# Reading the mutations of a nanobody against Ubiquitin-related modifier 1

The target is Ubiquitin-related modifier 1 from Pucciniales: MAEDDGQETVRTTESISEGQDLIDLKVEFGGGLETLFSNQNSLKIQLPKPHTIRHLVSLLSPQVRPQKSMSLFCSPGPEWDVKPGILPLVNDEDWELLEPSGMHALLKHGDNVMFISTLHGG

The starting nanobody, numbered sequentially like the target, is: EVQLVESGGGLVQPGGSLTLSCAASGFTVSEYEMAWYRQAPGKKRELVAGIAIFGFPYYMDSVKGRFTISRDNAKNSVYLQMNSLRAEDTAVYYCAAADLGPPGKTYWGQGTLVTVSS

Predicted starting complex, target first:
Amino acid sequence: MAEDDGQETVRTTESISEGQDLIDLKVEFGGGLETLFSNQNSLKIQLPKPHTIRHLVSLLSPQVRPQKSMSLFCSPGPEWDVKPGILPLVNDEDWELLEPSGMHALLKHGDNVMFISTLHGG
Amino acid sequence: EVQLVESGGGLVQPGGSLTLSCAASGFTVSEYEMAWYRQAPGKKRELVAGIAIFGFPYYMDSVKGRFTISRDNAKNSVYLQMNSLRAEDTAVYYCAAADLGPPGKTYWGQGTLVTVSS
Repeated sequence: MAEDDGQETVRTTESISEGQDLIDLKVEFGGGLETLFSNQNSLKIQLPKPHTIRHLVSLLSPQVRPQKSMSLFCSPGPEWDVKPGILPLVNDEDWELLEPSGMHALLKHGDNVMFISTLHGG
Repeated sequence: EVQLVESGGGLVQPGGSLTLSCAASGFTVSEYEMAWYRQAPGKKRELVAGIAIFGFPYYMDSVKGRFTISRDNAKNSVYLQMNSLRAEDTAVYYCAAADLGPPGKTYWGQGTLVTVSS
């Protein structure tokens, strides 16, 4: 007899509507970076085209608190480069191993993107 | 063909105001990150203000409170309202459209000269 606990279907839907090209992402923060995002460990994000890490960073930037601390997360636009010491992972894979890699890395509906701050010893 | 045409530059006294316009053709301004840069003689080109694809405006510190970027999707244009102008604002101002997708190309206008002098 099938268990009912396998029914946690995500209501994503026909959520990519014609003409908008939105994708759903789970964005996670670690290594203390969550303190810049009101101590939220994860967010659900809908990202319109282009589906790149750069565009995702631009969308996350106004959510940094306090706003003046945005410079601890990324450079100003339109570059939106993540700061040294922050490592993005896409479905647990280092962004530099993707093709295209880095800020140009392409994201897909349902991807998990984790931004983790790496600590430096003195 | 992508084109950005700036206008509205000129000579103005300190404390004065100017509005710069950037008319875009060949693309839709709401699909790009639009920005104003400036370059004074002998200096590196620097970001002045930008507006994200989703509409969030941002500014360099020295112009906050004095400059306002806006976007008019119906006219496919971007504007820079410059108030309380200072001599150090003298520069050629460029409109730019940054594609946040690969390969990440930025398109530039020809520039419009702003001179702030008494």

Every structure and effect on binding described here is a computed prediction, not a laboratory measurement.

## Round 1: Glu33→Asp

The model says Glu33→Asp strengthens the interface with the target. In CDR1, Glu33 lies against target Pro78 and Trp80 and hydrogen bonds to the tryptophan. Aspartate, one carbon shorter, gives up the packing against Trp80 but keeps the hydrogen bond and the proline contact, while binder Phe56 gains a contact with target Met70. The shorter acid may make the same bond with less crowding. This variant becomes the parent, the design on which the next mutation is made.

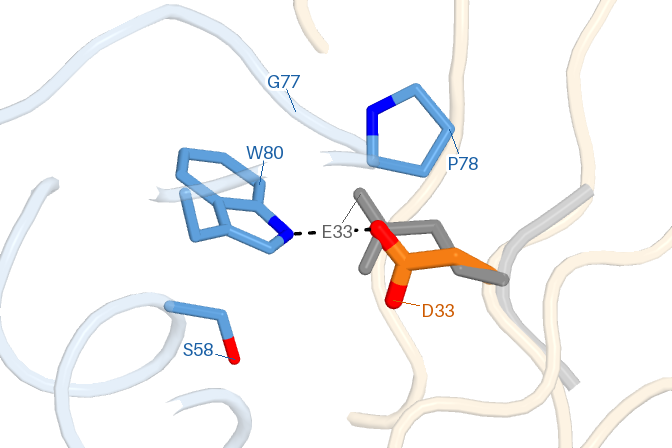
Glu33→Asp, with the old side chain in gray, the new one in orange, and target Ser58, Gly77, Pro78 and Trp80 in blue. Throughout, dashed lines are the polar contacts of just the one model drawn; a bond that most other predictions lack is treated as absent in the text.

## Round 2: Tyr58→Phe/Gly104→Thr

Following Tyr58→Phe/Gly104→Thr, predicted binding is greatly reduced. The parent's Tyr58, in CDR2, rests on target Gly77 and Trp80, and its Gly104, in CDR3, grazes target His104. The variant cannot be placed reliably, so either the lost hydroxyl or the added bulk could be responsible. The parent stays.

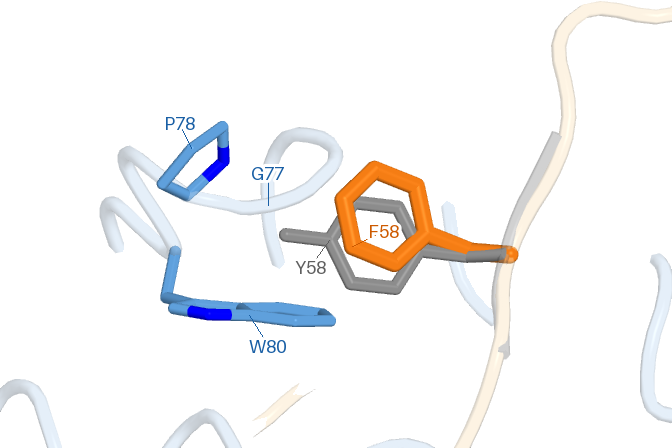
Tyr58→Phe laid onto the parent's pose, beside target Gly77, Pro78 and Trp80.

## Round 3: Phe54→Leu/Tyr58→Gln

Engineered into the parent, Phe54→Leu/Tyr58→Gln sharply loosens predicted binding. The pair removes two CDR2 rings: Phe54 covers Ser58, Leu59 and Pro62 on a helical stretch of the target, and Tyr58 meets the target's Trp80 loop. No dependable pose remains. Broad aromatic faces probably suit these surfaces, though the two losses cannot be separated.

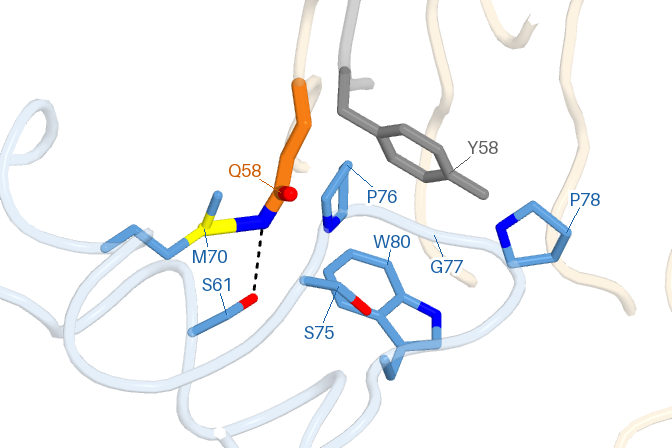
Tyr58→Gln, with target residues including Met70, Gly77, Pro78 and Trp80.

## Round 4: Ala52→Gly/Pro103→Asp

Modelled binding under Ala52→Gly/Pro103→Asp is severely impaired. In the parent, CDR2's Ala52 only brushes target Trp80, as CDR3's Pro103 does target His104. Such faint contacts do not explain the loss, and the variant's position is uncertain. Both mutations allow more backbone freedom, which might unsettle the loops.

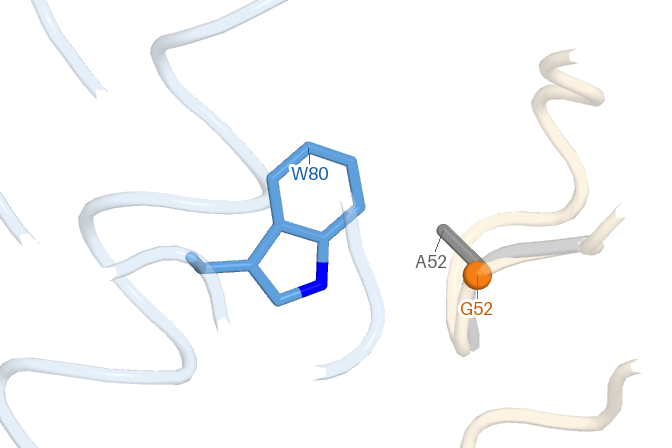
Ala52→Gly superimposed on the parent's pose, with target Trp80.

## Round 5: Pro57→Lys/Pro103→Ser

According to the model, Pro57→Lys/Pro103→Ser strengthens the interface. Position 57, in CDR2, has no lasting contact with the target before or after, and Ser103 loses the proline's light touch on target His104.

The gains appear next door as the pose shifts. Binder Phe56 reaches target Trp80, while binder Pro102 settles against target Thr52 and forms a backbone hydrogen bond with His104. Replacing one or both prolines plausibly lets their neighbours sit better. Both mutations are carried forward.

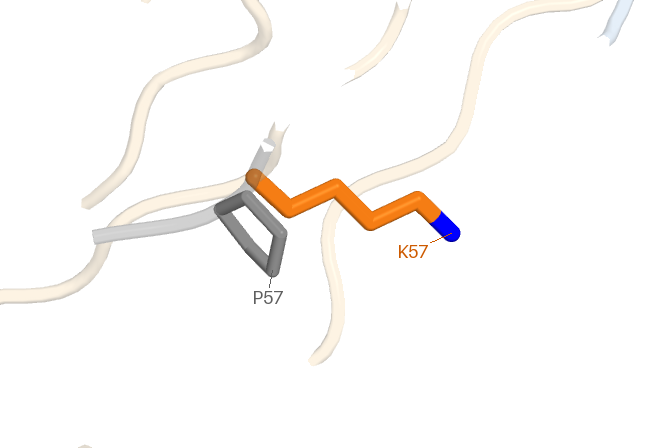
Pro57→Lys, with no target residue near enough to be drawn.

## Round 6: Ile53→Ala/Pro102→Tyr

After Ile53→Ala/Pro102→Tyr, computed binding is much reduced. Trimming CDR2's Ile53 removes its contact with target His55. In a shifted pose, Tyr102 meets target Pro100 in place of the proline's partners, target Thr52, His104 and Leu106. Binder Phe56 also leaves target Trp80. A new contact between binder Tyr37 and target Pro78 apparently cannot offset these losses, and the pair is dropped.

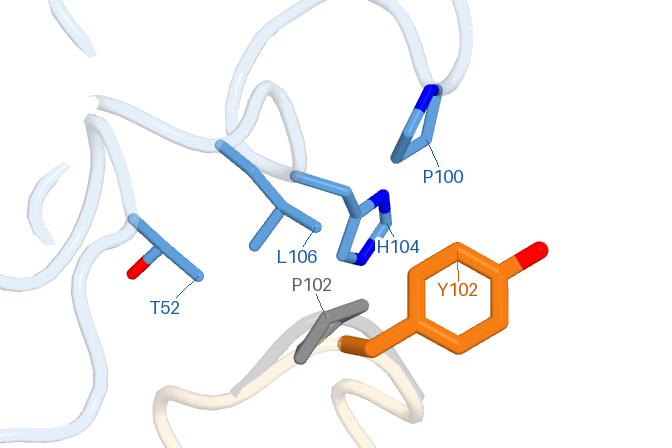
Pro102→Tyr among target Thr52, Pro100, His104 and Leu106.

## Round 7: Phe56→Gly/Ala98→Val

Introduced into the parent, Phe56→Gly/Ala98→Val tightens predicted binding. Glycine gives up the ring's contacts with target Pro62, Met70 and Trp80. In CDR3, valine keeps alanine's contact with target Pro78 and offers more nonpolar surface. The pose shifts, and the binder's framework residue Leu47 also reaches Pro78.

Enclosing that proline may be worth more than the lost ring, or removing the ring may permit the shift. Neither mutation is tested alone, and both pass into the new parent.

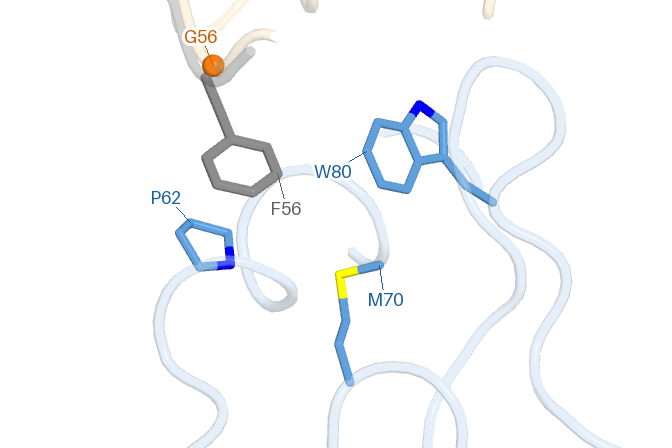
Phe56→Gly, with target Pro62, Met70 and Trp80.

## Round 8: Gly104→Leu

Predicted binding under Gly104→Leu is strongly impaired. The glycine skims target Arg54 and His104, whereas leucine presses against Arg54, so an added contact accompanies a worse design. The site may have little room for a side chain, or CDR3 may need a backbone shape that glycine adopts most easily. Gly104 stays.

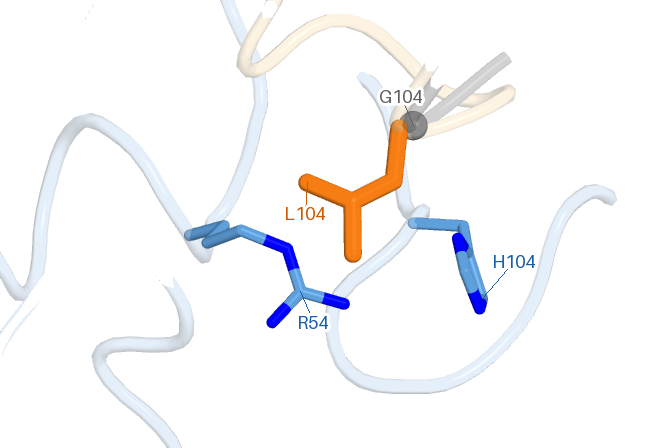
Gly104→Leu next to target Arg54 and His104.

## Round 9: Leu100→Phe/Gly104→Tyr

The model says Leu100→Phe/Gly104→Tyr greatly weakens the interface. The parent's Leu100, in CDR3, makes a backbone hydrogen bond to target Thr52 and nestles against target Arg54, His55 and Trp80, linking helix and loop. The variant has no trustworthy pose. Two new rings could overcrowd the area around Arg54, though losing Gly104 may be enough by itself.

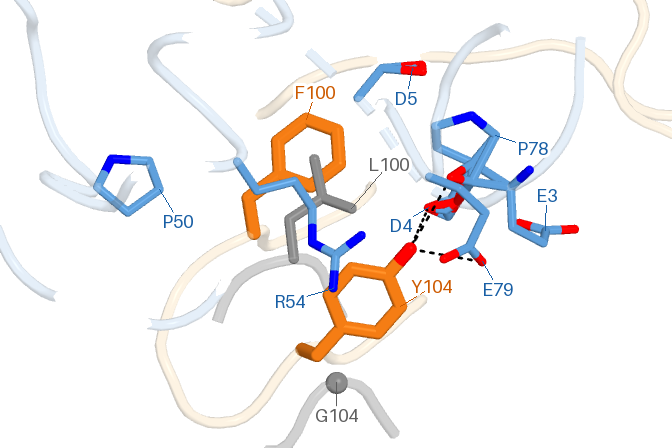
Leu100→Phe/Gly104→Tyr, with target residues including Pro50, Arg54, Pro78 and Glu79.

## Round 10: Leu100→Ile

Following Leu100→Ile, expected binding falls steeply. Isoleucine keeps the backbone bond to target Thr52 and the packing against Arg54 and His55, but the pose shifts and its contact with target Trp80 is gone. The two side chains are equal in size and differ in where they branch, which suggests that this site selects for shape as well as hydrophobicity.

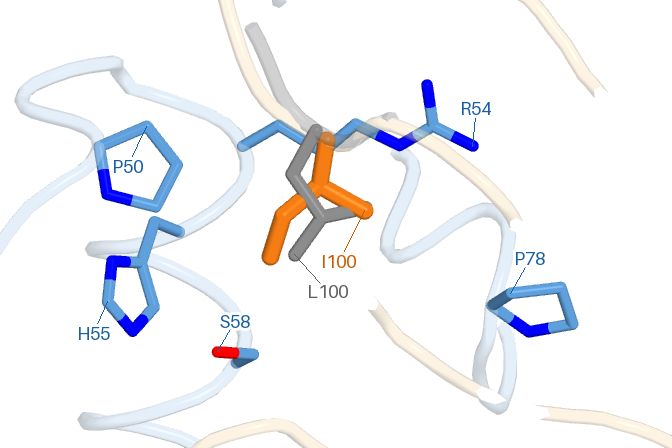
Leu100→Ile, with the parent laid onto the new pose near target Pro50, Arg54, His55, Ser58 and Pro78.

## Round 11: Asp33→Ala/Tyr58→Phe

Built into the parent, Asp33→Ala/Tyr58→Phe drastically loosens modelled binding. Alanine cannot supply the aspartate side chain's hydrogen bonding, which in the parent is directed at target Trp80. Phenylalanine strips the hydroxyl from a ring lying on target Gly77, Pro78 and Trp80. Polar groups seem to matter along this loop, but with no reliable pose, the cost of each loss is unknown.

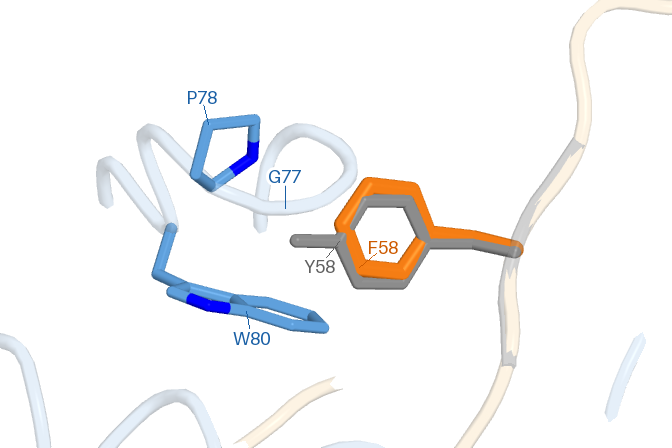
Tyr58→Phe overlaid on the parent's pose, with target Gly77, Pro78 and Trp80.

## Round 12: Ile53→Gln/Gly101→His

Computed binding under Ile53→Gln/Gly101→His is badly impaired. Glutamine puts a polar amide where isoleucine leans on target His55. Histidine adds a ring to CDR3 where glycine passes close to target Pro50, Thr52 and His104. The model cannot settle on a placement, so poorer packing and crowding are only possible explanations.

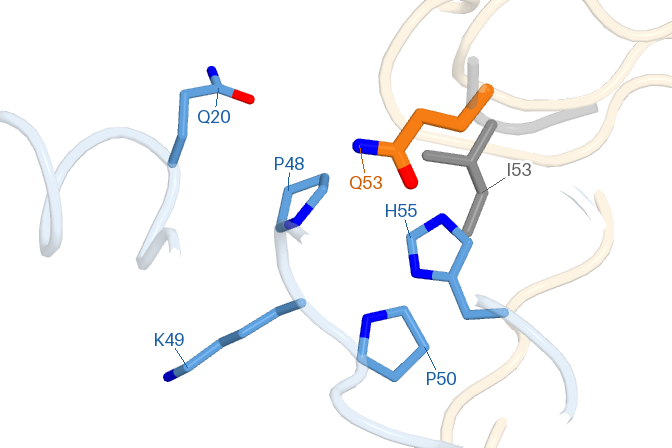
Ile53→Gln, with target residues including Lys49, Pro50 and His55.

## Round 13: Ala52→Thr/Ile53→Leu

In the model, Ala52→Thr/Ile53→Leu makes the interface far weaker. Thr52 remains at the margin of target Trp80, and Leu53 trades firm contact with target His55 for glancing ones with Lys49, Pro50 and His55.

The effects spread. Binder Phe54 leaves target Ser58 and Pro62 and picks up Pro48, while binder Tyr37 replaces Tyr58 against target Pro78. Even modest changes here appear able to displace the CDR2 rings.

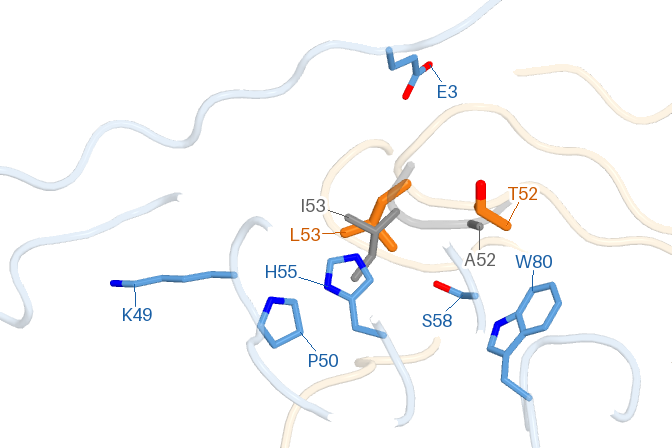
Ala52→Thr/Ile53→Leu, with target residues including Lys49, Pro50, His55 and Trp80.

## Round 14: Leu100→Phe/Gly104→Glu

With Leu100→Phe/Gly104→Glu, predicted binding is greatly reduced. Glutamate could in principle pair with target Arg54, but no credible pose emerges to support that. The variant probably suffers from losing leucine's fit between target His55 and Trp80, the compact glycine, or both.

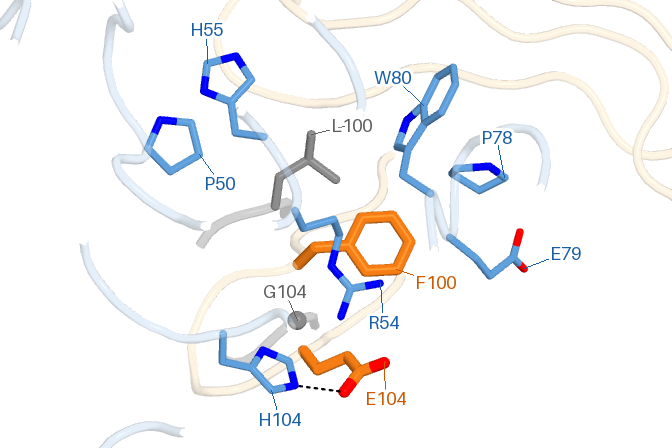
Leu100→Phe/Gly104→Glu, with target residues including Arg54, His55, Trp80 and His104.

## Round 15: Ala52→Tyr/Pro102→Leu

Engineered into the parent, Ala52→Tyr/Pro102→Leu severely loosens expected binding. Tyrosine adds a large ring where alanine just reaches target Ser58 and Trp80. Leucine replaces the proline that sits against target Thr52 and Leu106 and makes a backbone bond to His104. The new arrangement is uncertain, but crowding in CDR2 or a less rigid CDR3 could account for the loss.

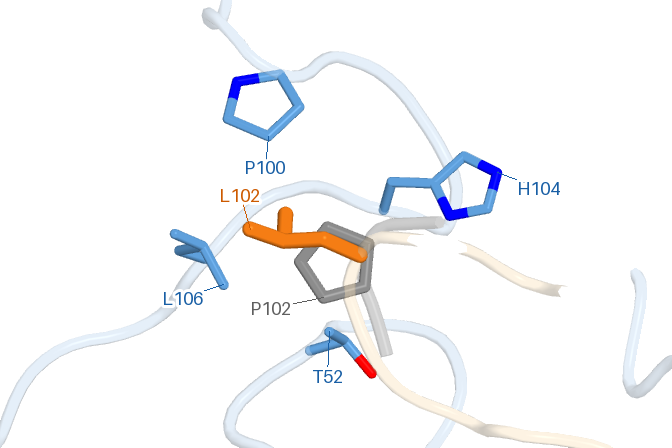
Pro102→Leu, with target Thr52, Pro100, His104 and Leu106.

## Round 16: Asp99→Ala/Gly104→Arg

Modelled binding under Asp99→Ala/Gly104→Arg is impaired. In CDR3, Asp99 lightly touches target Arg54, whereas alanine makes no consistent contact. Arg104 lies against target Arg54 and His104, bringing two positive charges together just as a nearby negative one is removed. Repulsion may contribute, but neutral and acidic replacements also appear in poorer designs, so losing glycine may be the shared problem.

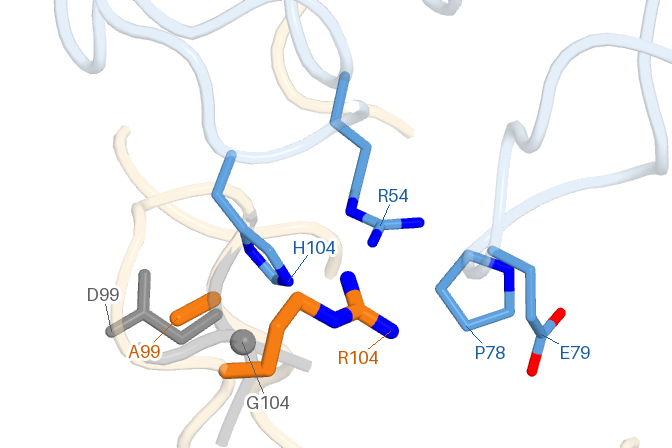
Asp99→Ala/Gly104→Arg, with target Arg54, Pro78, Glu79 and His104.

## Round 17: Ile53→Leu/Gly56→Asn

The model says Ile53→Leu/Gly56→Asn sharply weakens the interface. Leucine retains the contact with target His55, Asn56 brushes target Pro62 and Trp80 where glycine had no stable partner, and binder Tyr37 gains target Pro78. These contacts do not explain the decline.

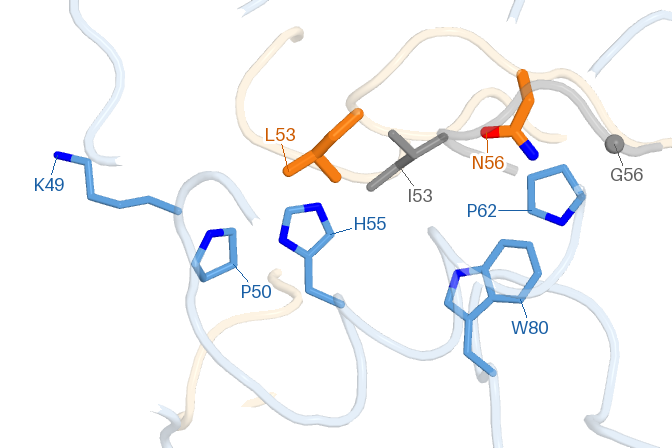
Ile53→Leu/Gly56→Asn, with target Lys49, Pro50, His55, Pro62 and Trp80.

## Round 18: Leu100→Val

Following Leu100→Val, predicted binding is much reduced, and the nanobody cannot be positioned with confidence. Valine is shorter than leucine and, like isoleucine, branches next to the backbone. It probably cannot span target Arg54, His55 and Trp80 as leucine does. The parent is kept.

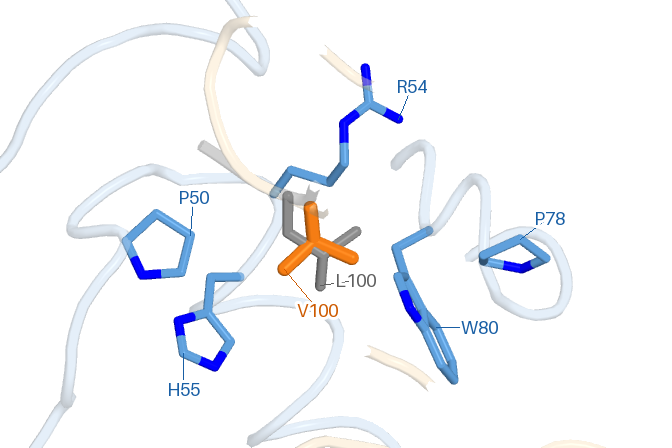
Leu100→Val, with target Pro50, Arg54, His55, Pro78 and Trp80.

## What this target wants from a binder

The best design comes from round 7 and carries Glu33→Asp/Phe56→Gly/Pro57→Lys/Ala98→Val/Pro103→Ser. Its predicted binding is far better than the starting nanobody's, and its interface is modelled with confidence.

Its sequence is: EVQLVESGGGLVQPGGSLTLSCAASGFTVSEYDMAWYRQAPGKKRELVAGIAIFGGKYYMDSVKGRFTISRDNAKNSVYLQMNSLRAEDTAVYYCAAVDLGPSGKTYWGQGTLVTVSS

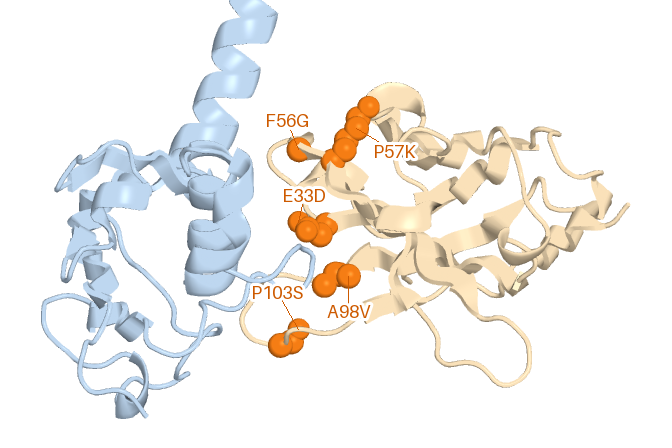
The whole final complex, with the target in pale blue, the binder in pale orange, and side chains that differ from the start as orange spheres.

The predictions favor a binder that holds both the target's Gly77 to Trp80 loop and its helical stretch from Arg54 to Pro62. At the loop, they favor a short acid at binder position 33 to hydrogen bond with target Trp80, and binder Leu47, Tyr58 and Val98 gathered around target Pro78. Along the helical stretch, they favor nonpolar side chains: Ile53 against target His55, and the Phe54 ring over target Ser58, Leu59 and Pro62.

Binder Leu100 joins the two patches, and even isoleucine and valine are poor substitutes. Nearby, binder Pro102 holds target Thr52, His104 and Leu106. Single mutations support the preferences for Asp33, Leu100 and Gly104 in the binder; the others rest on paired mutations or contacts alone and are less certain.

The predictions disfavor adding a side chain at binder position 104 or reshaping Leu100. Every pair that alters binder Ala52, Ile53, Phe54, Tyr58, Gly101 or Pro102 also fares much worse. They favor keeping this core and adjusting its neighbours, at positions such as 56, 57, 98 and 103, where a better overall fit can be worth giving up a contact.